# Fitting a minibinder to a mixed polar and nonpolar site

How can one small protein satisfy histidines, arginines, exposed backbone and nonpolar side chains all at once? This site on an oxidoreductase presents them all. Polar groups need partners to replace the water they lose, while nonpolar surfaces need a close fit.

Target sequence: MEPTIYEAAGGYDGLLRLAHAWHERCLADPVASHPFGHPGQHPDHLERLATYWAEALGGPAAYTGAMADHSHVLRLHAGNGEHHDLDERAVGCFTAALQDAGFGDDGPLHDTLLAYFRWGTDLMAAHPDTPDDVPDDVPLPHWSWDGPA

Starting minibinder, 74 residues: SREEYIRRRREGFREVAEYLREEGASDEQVARFREASEAFLADYDDPRALERLVAALRDAGGDLAYSFIMRSPQ

Predicted structure:
Amino acid sequence: MEPTIYEAAGGYDGLLRLAHAWHERCLADPVASHPFGHPGQHPDHLERLATYWAEALGGPAAYTGAMADHSHVLRLHAGNGEHHDLDERAVGCFTAALQDAGFGDDGPLHDTLLAYFRWGTDLMAAHPDTPDDVPDDVPLPHWSWDGPA
Amino acid sequence: SREEYIRRRREGFREVAEYLREEGASDEQVARFREASEAFLADYDDPRALERLVAALRDAGGDLAYSFIMRSPQ
């Protein structure tokens, strides 16, 4: 039986390590650091991010089961216009974070995690004009070794 | 701690309210932001409280909406 991406990444602990590495890289970037200054940022935002990634990558449904639905996530990201430079910086930070967190710079796990992050960035940018465009009850997107599931 | 988080965030919200006023937000817009910020602090795990806070900030002309681009689901 092949492991899920979640299992291959080391489960929640591996994804949390990646979330911390990504956060540190973003804080050092002059553009990607700006979103982390928001006063409404949850105190456990990295744990919640790792929980979200875990659910998307074949782990337990703990984000939608206890925290929020995906429509909420989309609404938080909606209405921000076009932000390609921020997105490119965040992807660059994620690429570096993969190395920092022990996922290397190539190979199937590295490649699928990077592709997932890029795909997720595009999904989060899908409603640039207004959060009112986001439907209710959007399911949390899942990503597999074969791409979108 | 929860108490420490709330103290820091309330101070941050006061600073944002001052910024919004300086950038031309009306007294009514600033008052609605302050009300939404206190509602958020009362239950910061509630997704609807966060959505209302973000909406009040956007209405008052704040540019802090960038903070939610980072795929942190909050």

Every structure and binding outcome described here is computed rather than measured. Each candidate is made from, and compared with, the incumbent, the best design so far. Residues belong to the binder unless identified as the target's.

## Binder helices 3 and 4

Tyr66 only grazes target Asn80. True or false: lysine in place of Tyr66 boosts predicted affinity?

Prediction: True, by a wide margin, and this candidate becomes the incumbent. Lys66 has no steady partner, but Leu57, Phe68 and Arg71 gain contacts with target Pro39, His38 and Trp22, respectively. The benefit seems indirect, perhaps because removing the ring lets the binder settle differently.

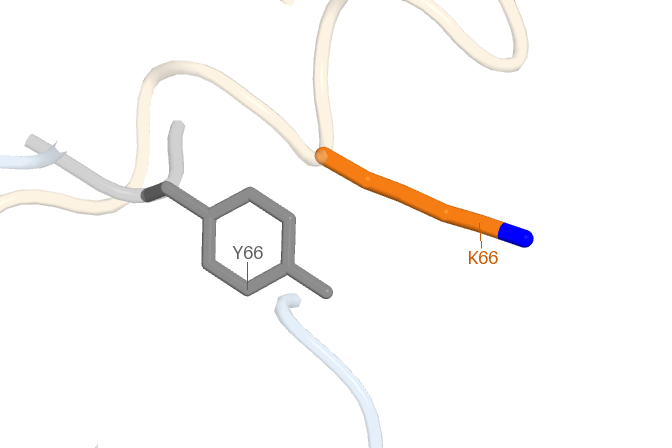
Lysine (orange) in place of Tyr66 (gray), with the old binder laid onto the new pose; target residues, blue in other close-ups, are too distant to appear. Throughout, dashed lines are the polar contacts of just the one model drawn; the text goes by what most predictions agree on, which may be fewer bonds.

Leu57 rests against target Pro39. Judge asparagine in place of Leu57: does modelled binding drop?

Prediction: Yes, steeply, and the incumbent stays. No reliable pose emerges, so contacts cannot explain the loss. Asparagine is polar and a poor helix former, and may unsettle helix 3.

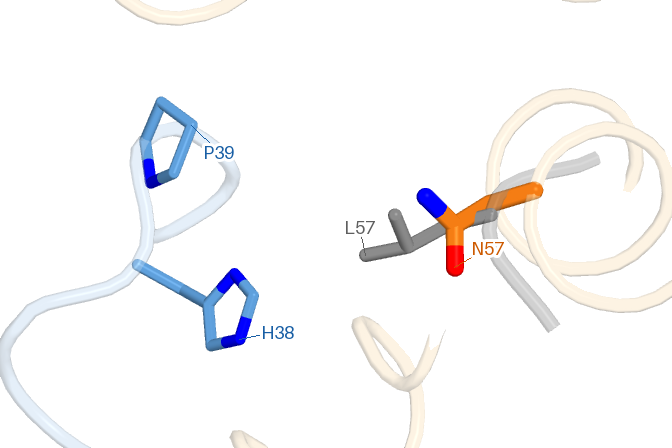
Asparagine in place of Leu57, with target His38 and Pro39.

Leu50 touches target Gly40, His72 and Leu76, and Leu57 still meets target Pro39. With valine in place of Leu50 and lysine in place of Leu57, does predicted binding go down?

Prediction: Yes, far down, so neither is kept. Val50 reaches only target Leu76, and Lys57 finds no steady partner. Both polar replacements at 57 accompany large losses, suggesting a nonpolar preference, although valine may share the blame here.

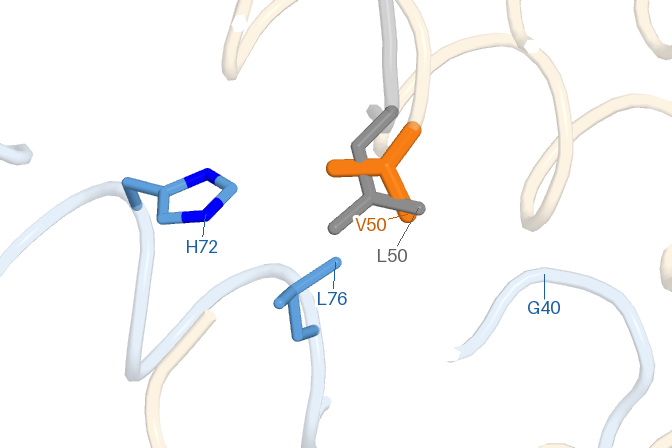
Valine in place of Leu50, with target Gly40, His72 and Leu76.

## Binder helices 1 and 2

Arg9 lies against target Pro39 and hydrogen-bonds to its backbone, while Phe40 covers target Gly40. Which way does binding move with glutamine in place of Arg9 and tryptophan in place of Phe40?

Prediction: Upward, and both are carried forward. Gln9 still touches target Pro39 but bonds to the backbone of target Gly40, while Trp40 spans target Gly40 and Gln41. Glycine leaves backbone accessible, which plausibly suits both an amide and a broad ring; neither mutation can be credited alone.

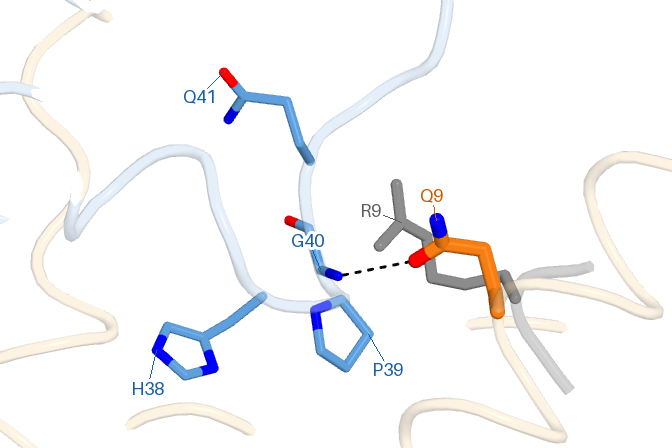
Glutamine in place of Arg9, with target His38, Pro39, Gly40 and Gln41.

## The binder's tail and central loop

Ile69 touches target Asn80, while Ser72 skims target residues including Leu49 and His77. True or false: serine in place of Ile69, with threonine in place of Ser72, raises predicted affinity?

Prediction: False; it stays about level, and the incumbent remains. Ser69 hydrogen-bonds to target Asn80, and Thr72 meets target Trp22 and Leu49. Packing lost by Arg58 and Arg71 may offset these gains.

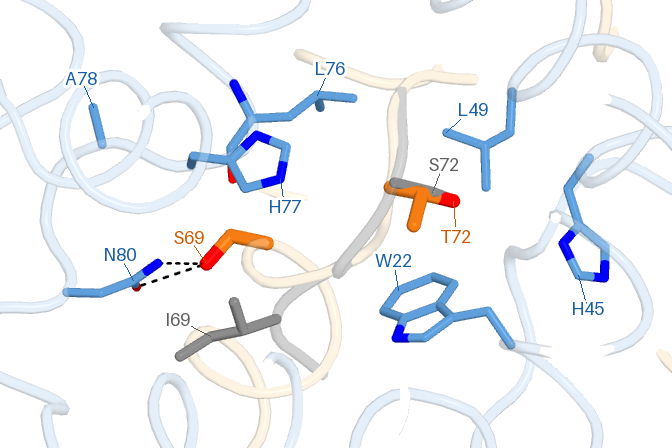
Threonine in place of Ser72 and serine in place of Ile69, with target residues including Trp22, Leu49 and Asn80.

Judge serine in place of Ile69 alone, again changing the side chain against target Asn80: does computed binding drop?

Prediction: No, it holds roughly steady, and the mutation is set aside. Ser69 has no lasting contact here, suggesting that isoleucine's packing contributes little.

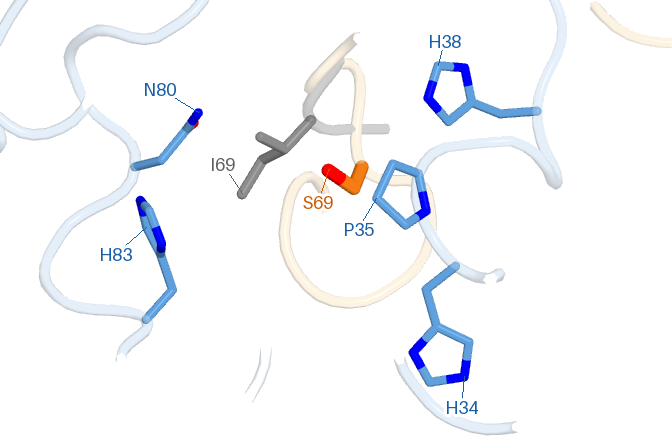
Serine in place of Ile69, with target residues including His38, Asn80 and His83.

Asp45 hydrogen-bonds to target His42 and forms a salt bridge with target Arg48. Arg58 bonds to target Ala78, Gly79 and Asn80, while Ser72 makes only glancing contacts. With glutamate in place of Asp45, serine in place of Arg58 and arginine in place of Ser72, does predicted binding fall?

Prediction: Yes, it falls, and the incumbent stands. Glu45 keeps both partners and Arg72 reaches target Trp22 and Leu49, but Ser58 loses arginine's hydrogen bonds. That loss is a likely cause, though this candidate does not isolate it.

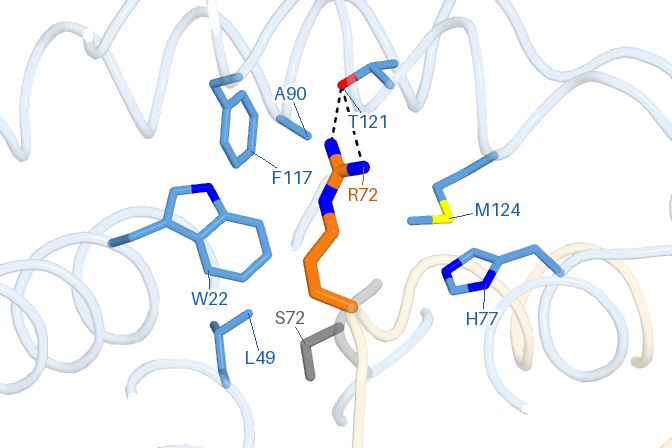
Arginine in place of Ser72, with target residues including Trp22 and Leu49.

Ile69 still leans on target Asn80. In which direction does binding move with glutamine in place of Ile69?

Prediction: Hardly anywhere, so isoleucine stays. Gln69 touches target His77, Asn80 and His83, hydrogen-bonding to both histidines. Those bonds may merely repay the cost of shedding water.

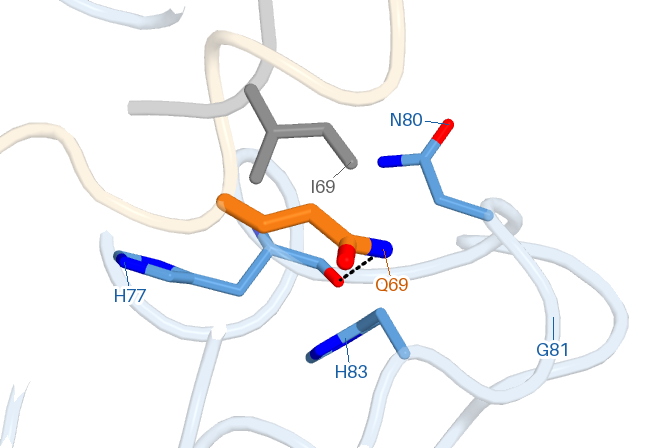
Glutamine in place of Ile69, with target His77, Asn80, Gly81 and His83.

Pro73 nestles among target Leu49, Tyr52, Tyr63 and Val73. True or false: glutamine in place of Pro73 improves modelled affinity?

Prediction: False; it is about the same, and proline is retained. Gln73 only brushes this patch, while Gln74 gains packing against target Arg48. The contacts do not clearly explain the tolerance.

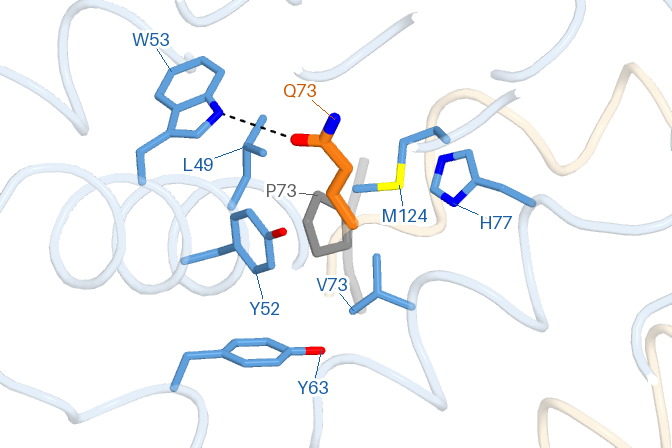
Glutamine in place of Pro73, with target residues including Leu49, Tyr52, Tyr63 and Val73.

Judge valine in place of Ile69, the neighbor of target Asn80: does predicted binding weaken?

Prediction: No, it holds about steady, leaving the incumbent unchanged. Val69 touches target Asn80, His83 and Leu86, and its backbone bonds to target His77. Position 69 appears to accept varied chemistry.

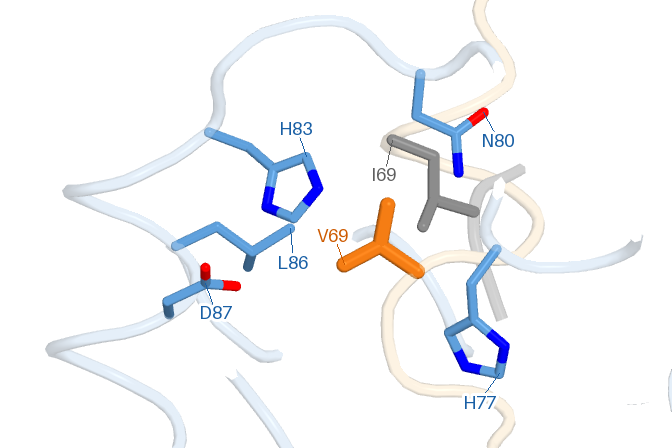
Valine in place of Ile69, with target residues including Asn80, His83 and Leu86.

Leu50 contacts target His72 and Leu76, Phe68 covers target His38 and Pro39, and Pro73 occupies the patch around target Tyr52. With lysine in place of Leu50, leucine in place of Phe68 and lysine in place of Pro73, does computed binding go down?

Prediction: Yes, and none is kept. Lys50 adds a bond to the backbone of target Gly40, Leu68 loses target Pro39, and Lys73 retains most of proline's neighbors. Placing charges against nonpolar surfaces may be costly, as may losing the aromatic ring.

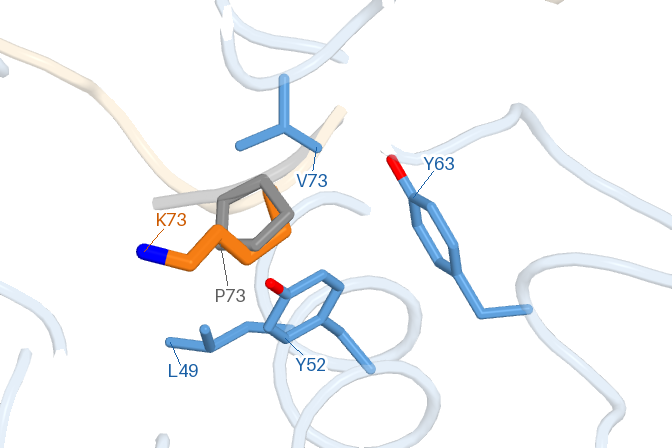
Lysine in place of Pro73, with target Leu49, Tyr52, Tyr63 and Val73.

Asp45 pairs with target His42 and Arg48. Which way does binding go with threonine in place of Asp45?

Prediction: Downward, so aspartate stays. Thr45 scarcely reaches target His42 and, being neutral, cannot form the salt bridge. Arg58 also loses its hold on target Gly79. The missing carboxylate probably explains the decline.

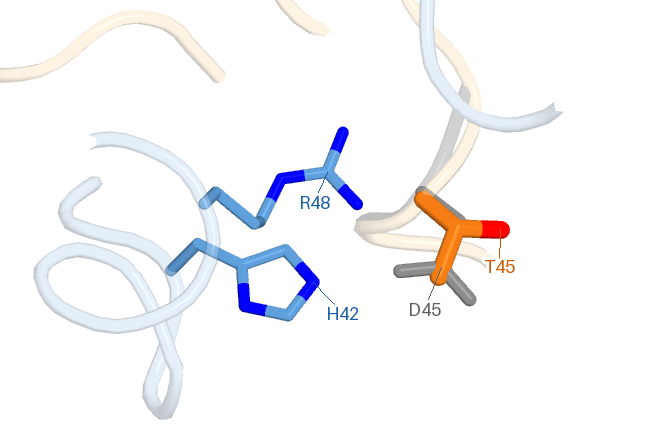
Threonine in place of Asp45, with target His42 and Arg48.

Ile69 touches target Asn80, Arg71 lies against target Pro35 and Phe36, and Ser72 skims the surface near target Leu49. True or false: serine in place of Ile69, phenylalanine in place of Arg71 and alanine in place of Ser72 together boost predicted affinity?

Prediction: True, it rises, and all three enter the incumbent. Phe71 sits among target Tyr52, Trp53, Tyr116, Phe117, Gly120, Thr121 and Met124. Ser69 bonds to target Asn80, Ala72 meets target Trp22, and Met70 gains target Trp22 and Phe36. Burying a ring in this aromatic pocket is a plausible cause, especially as Ser69 alone changes little, but Phe71 is not tested separately.

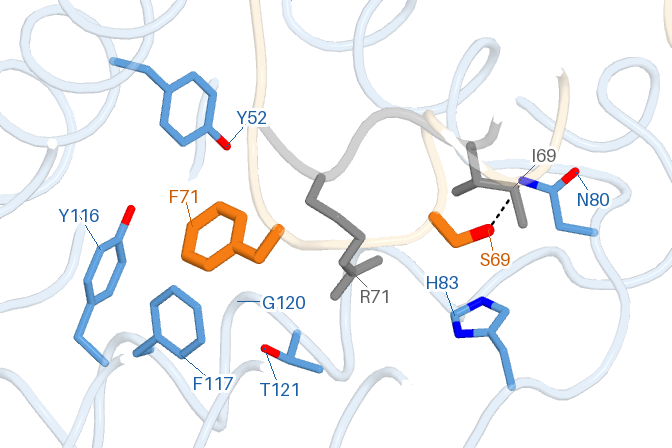
Phenylalanine in place of Arg71 and serine in place of Ile69, with the old binder laid onto the new pose and target residues including Tyr52, Asn80 and Phe117.

## The helices facing target Pro39, His72 and Asn80

Glu51 bonds to target His72 and touches target Arg75, Arg58 bonds to target Ala78, Gly79 and Asn80, and Ser67 meets target Pro35. Judge histidine in place of Glu51, valine in place of Arg58 and tyrosine in place of Ser67: does modelled binding drop?

Prediction: Yes, sharply, and the incumbent stays. His51 keeps glutamate's partners and Tyr67 bonds to target His38, but Val58 has no steady contact. Losing arginine's bonds probably contributes, and the other mutations may add to the cost.

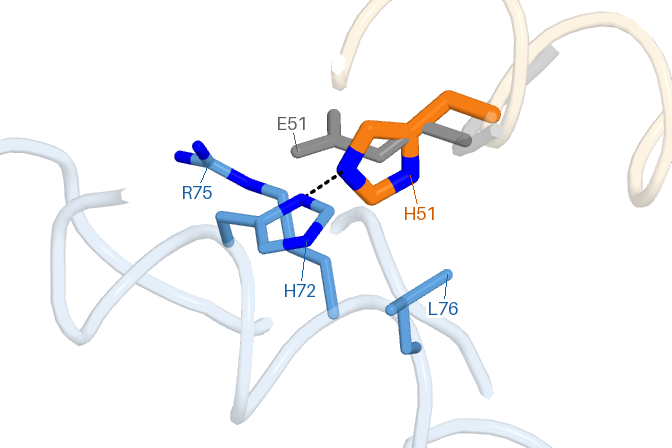
Histidine in place of Glu51, with target His72, Arg75 and Leu76.

Arg58 hydrogen-bonds to target Asn80 and the backbone of target Ala78 and Gly79. With only alanine in place of Arg58, does predicted binding decline?

Prediction: Yes, it declines, so arginine is retained. Ala58 makes no lasting contact. Arginine's reach and hydrogen-bond donors seem to suit this target loop, consistent with the serine and valine candidates.

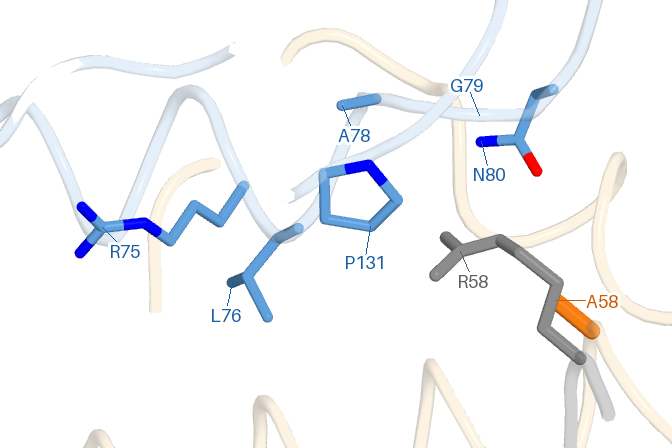
Alanine in place of Arg58, with target residues including Ala78, Gly79 and Asn80.

Gln9 engages target Pro39 and Gly40, Leu50 meets target His72 and Leu76, and Pro73 touches target Tyr52 and Val73. Where does binding move with histidine in place of Gln9, glutamine in place of Leu50 and threonine in place of Pro73?

Prediction: Downward, and the candidate is set aside. Gln50 and Thr73 form new hydrogen bonds, but His9 only grazes target Pro39. The pose shifts, breaking Asp45's salt bridge and Arg58's bond to target Asn80, which may outweigh the gains.

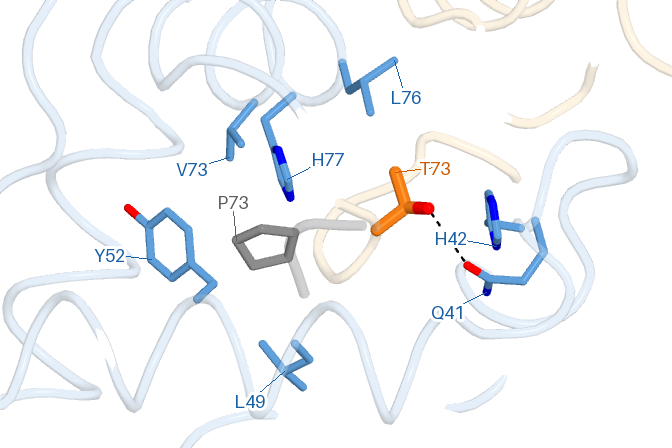
Threonine in place of Pro73, with target residues including Gln41, Tyr52 and Leu76.

Phe13 covers target Pro39 and Gly40, and Ser67 touches target Pro35. True or false: tyrosine in place of Phe13, with methionine in place of Ser67, strengthens predicted binding?

Prediction: False; it weakens, and neither is kept. Tyr13 retains only target Pro39, while Met67 adds target His38. Elsewhere, Asp45 loses its bonds to target His42 and Arg48, and Arg58 its bond to target Asn80, so the harm may be indirect.

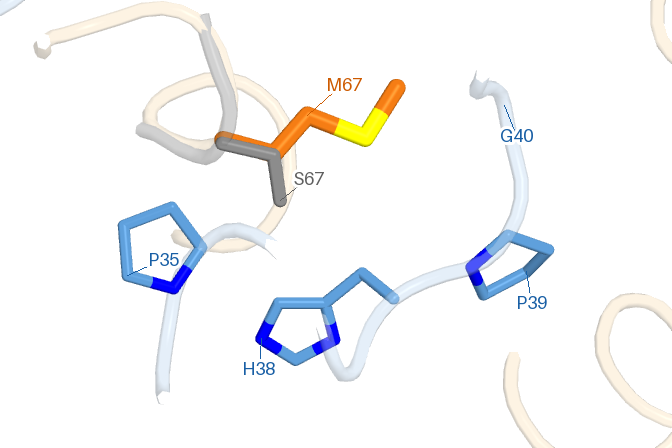
Methionine in place of Ser67, with target Pro35, His38, Pro39 and Gly40.

## The whole interface

The best design overall carries Gln9, Trp40, Lys66, Ser69, Phe71 and Ala72. Its interface is confidently modelled, and its predicted binding is far better than that of the start.

Final sequence: SREEYIRRQREGFREVAEYLREEGASDEQVARFREASEAWLADYDDPRALERLVAALRDAGGDLAKSFSMFAPQ

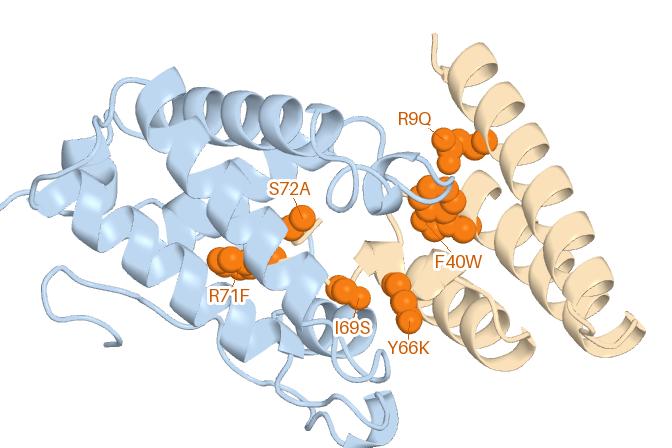
The final complex, with the target pale blue, the binder pale orange and side chains that differ from the start as orange spheres.

The predictions favor two polar anchors, each supported by a single mutation: a carboxylate at 45 facing target His42 and Arg48, and arginine at 58 reaching the target loop from Ala78 to Asn80. They also favor lysine over tyrosine at 66, apparently indirectly.

Other predicted preferences come as combinations. Glutamine at 9 and tryptophan at 40 suit the backbone around target Gly40. Phenylalanine at 71, flanked by Met70 and a small Ala72, suits the target's aromatic pocket. Position 69 is permissive, and 73 tolerates glutamine.

Finally, the predictions favor keeping leucine at 57 and, less certainly, at 50. They weigh against polar replacements there, against short neutral side chains at the anchors, and against new contacts that come at the anchors' expense.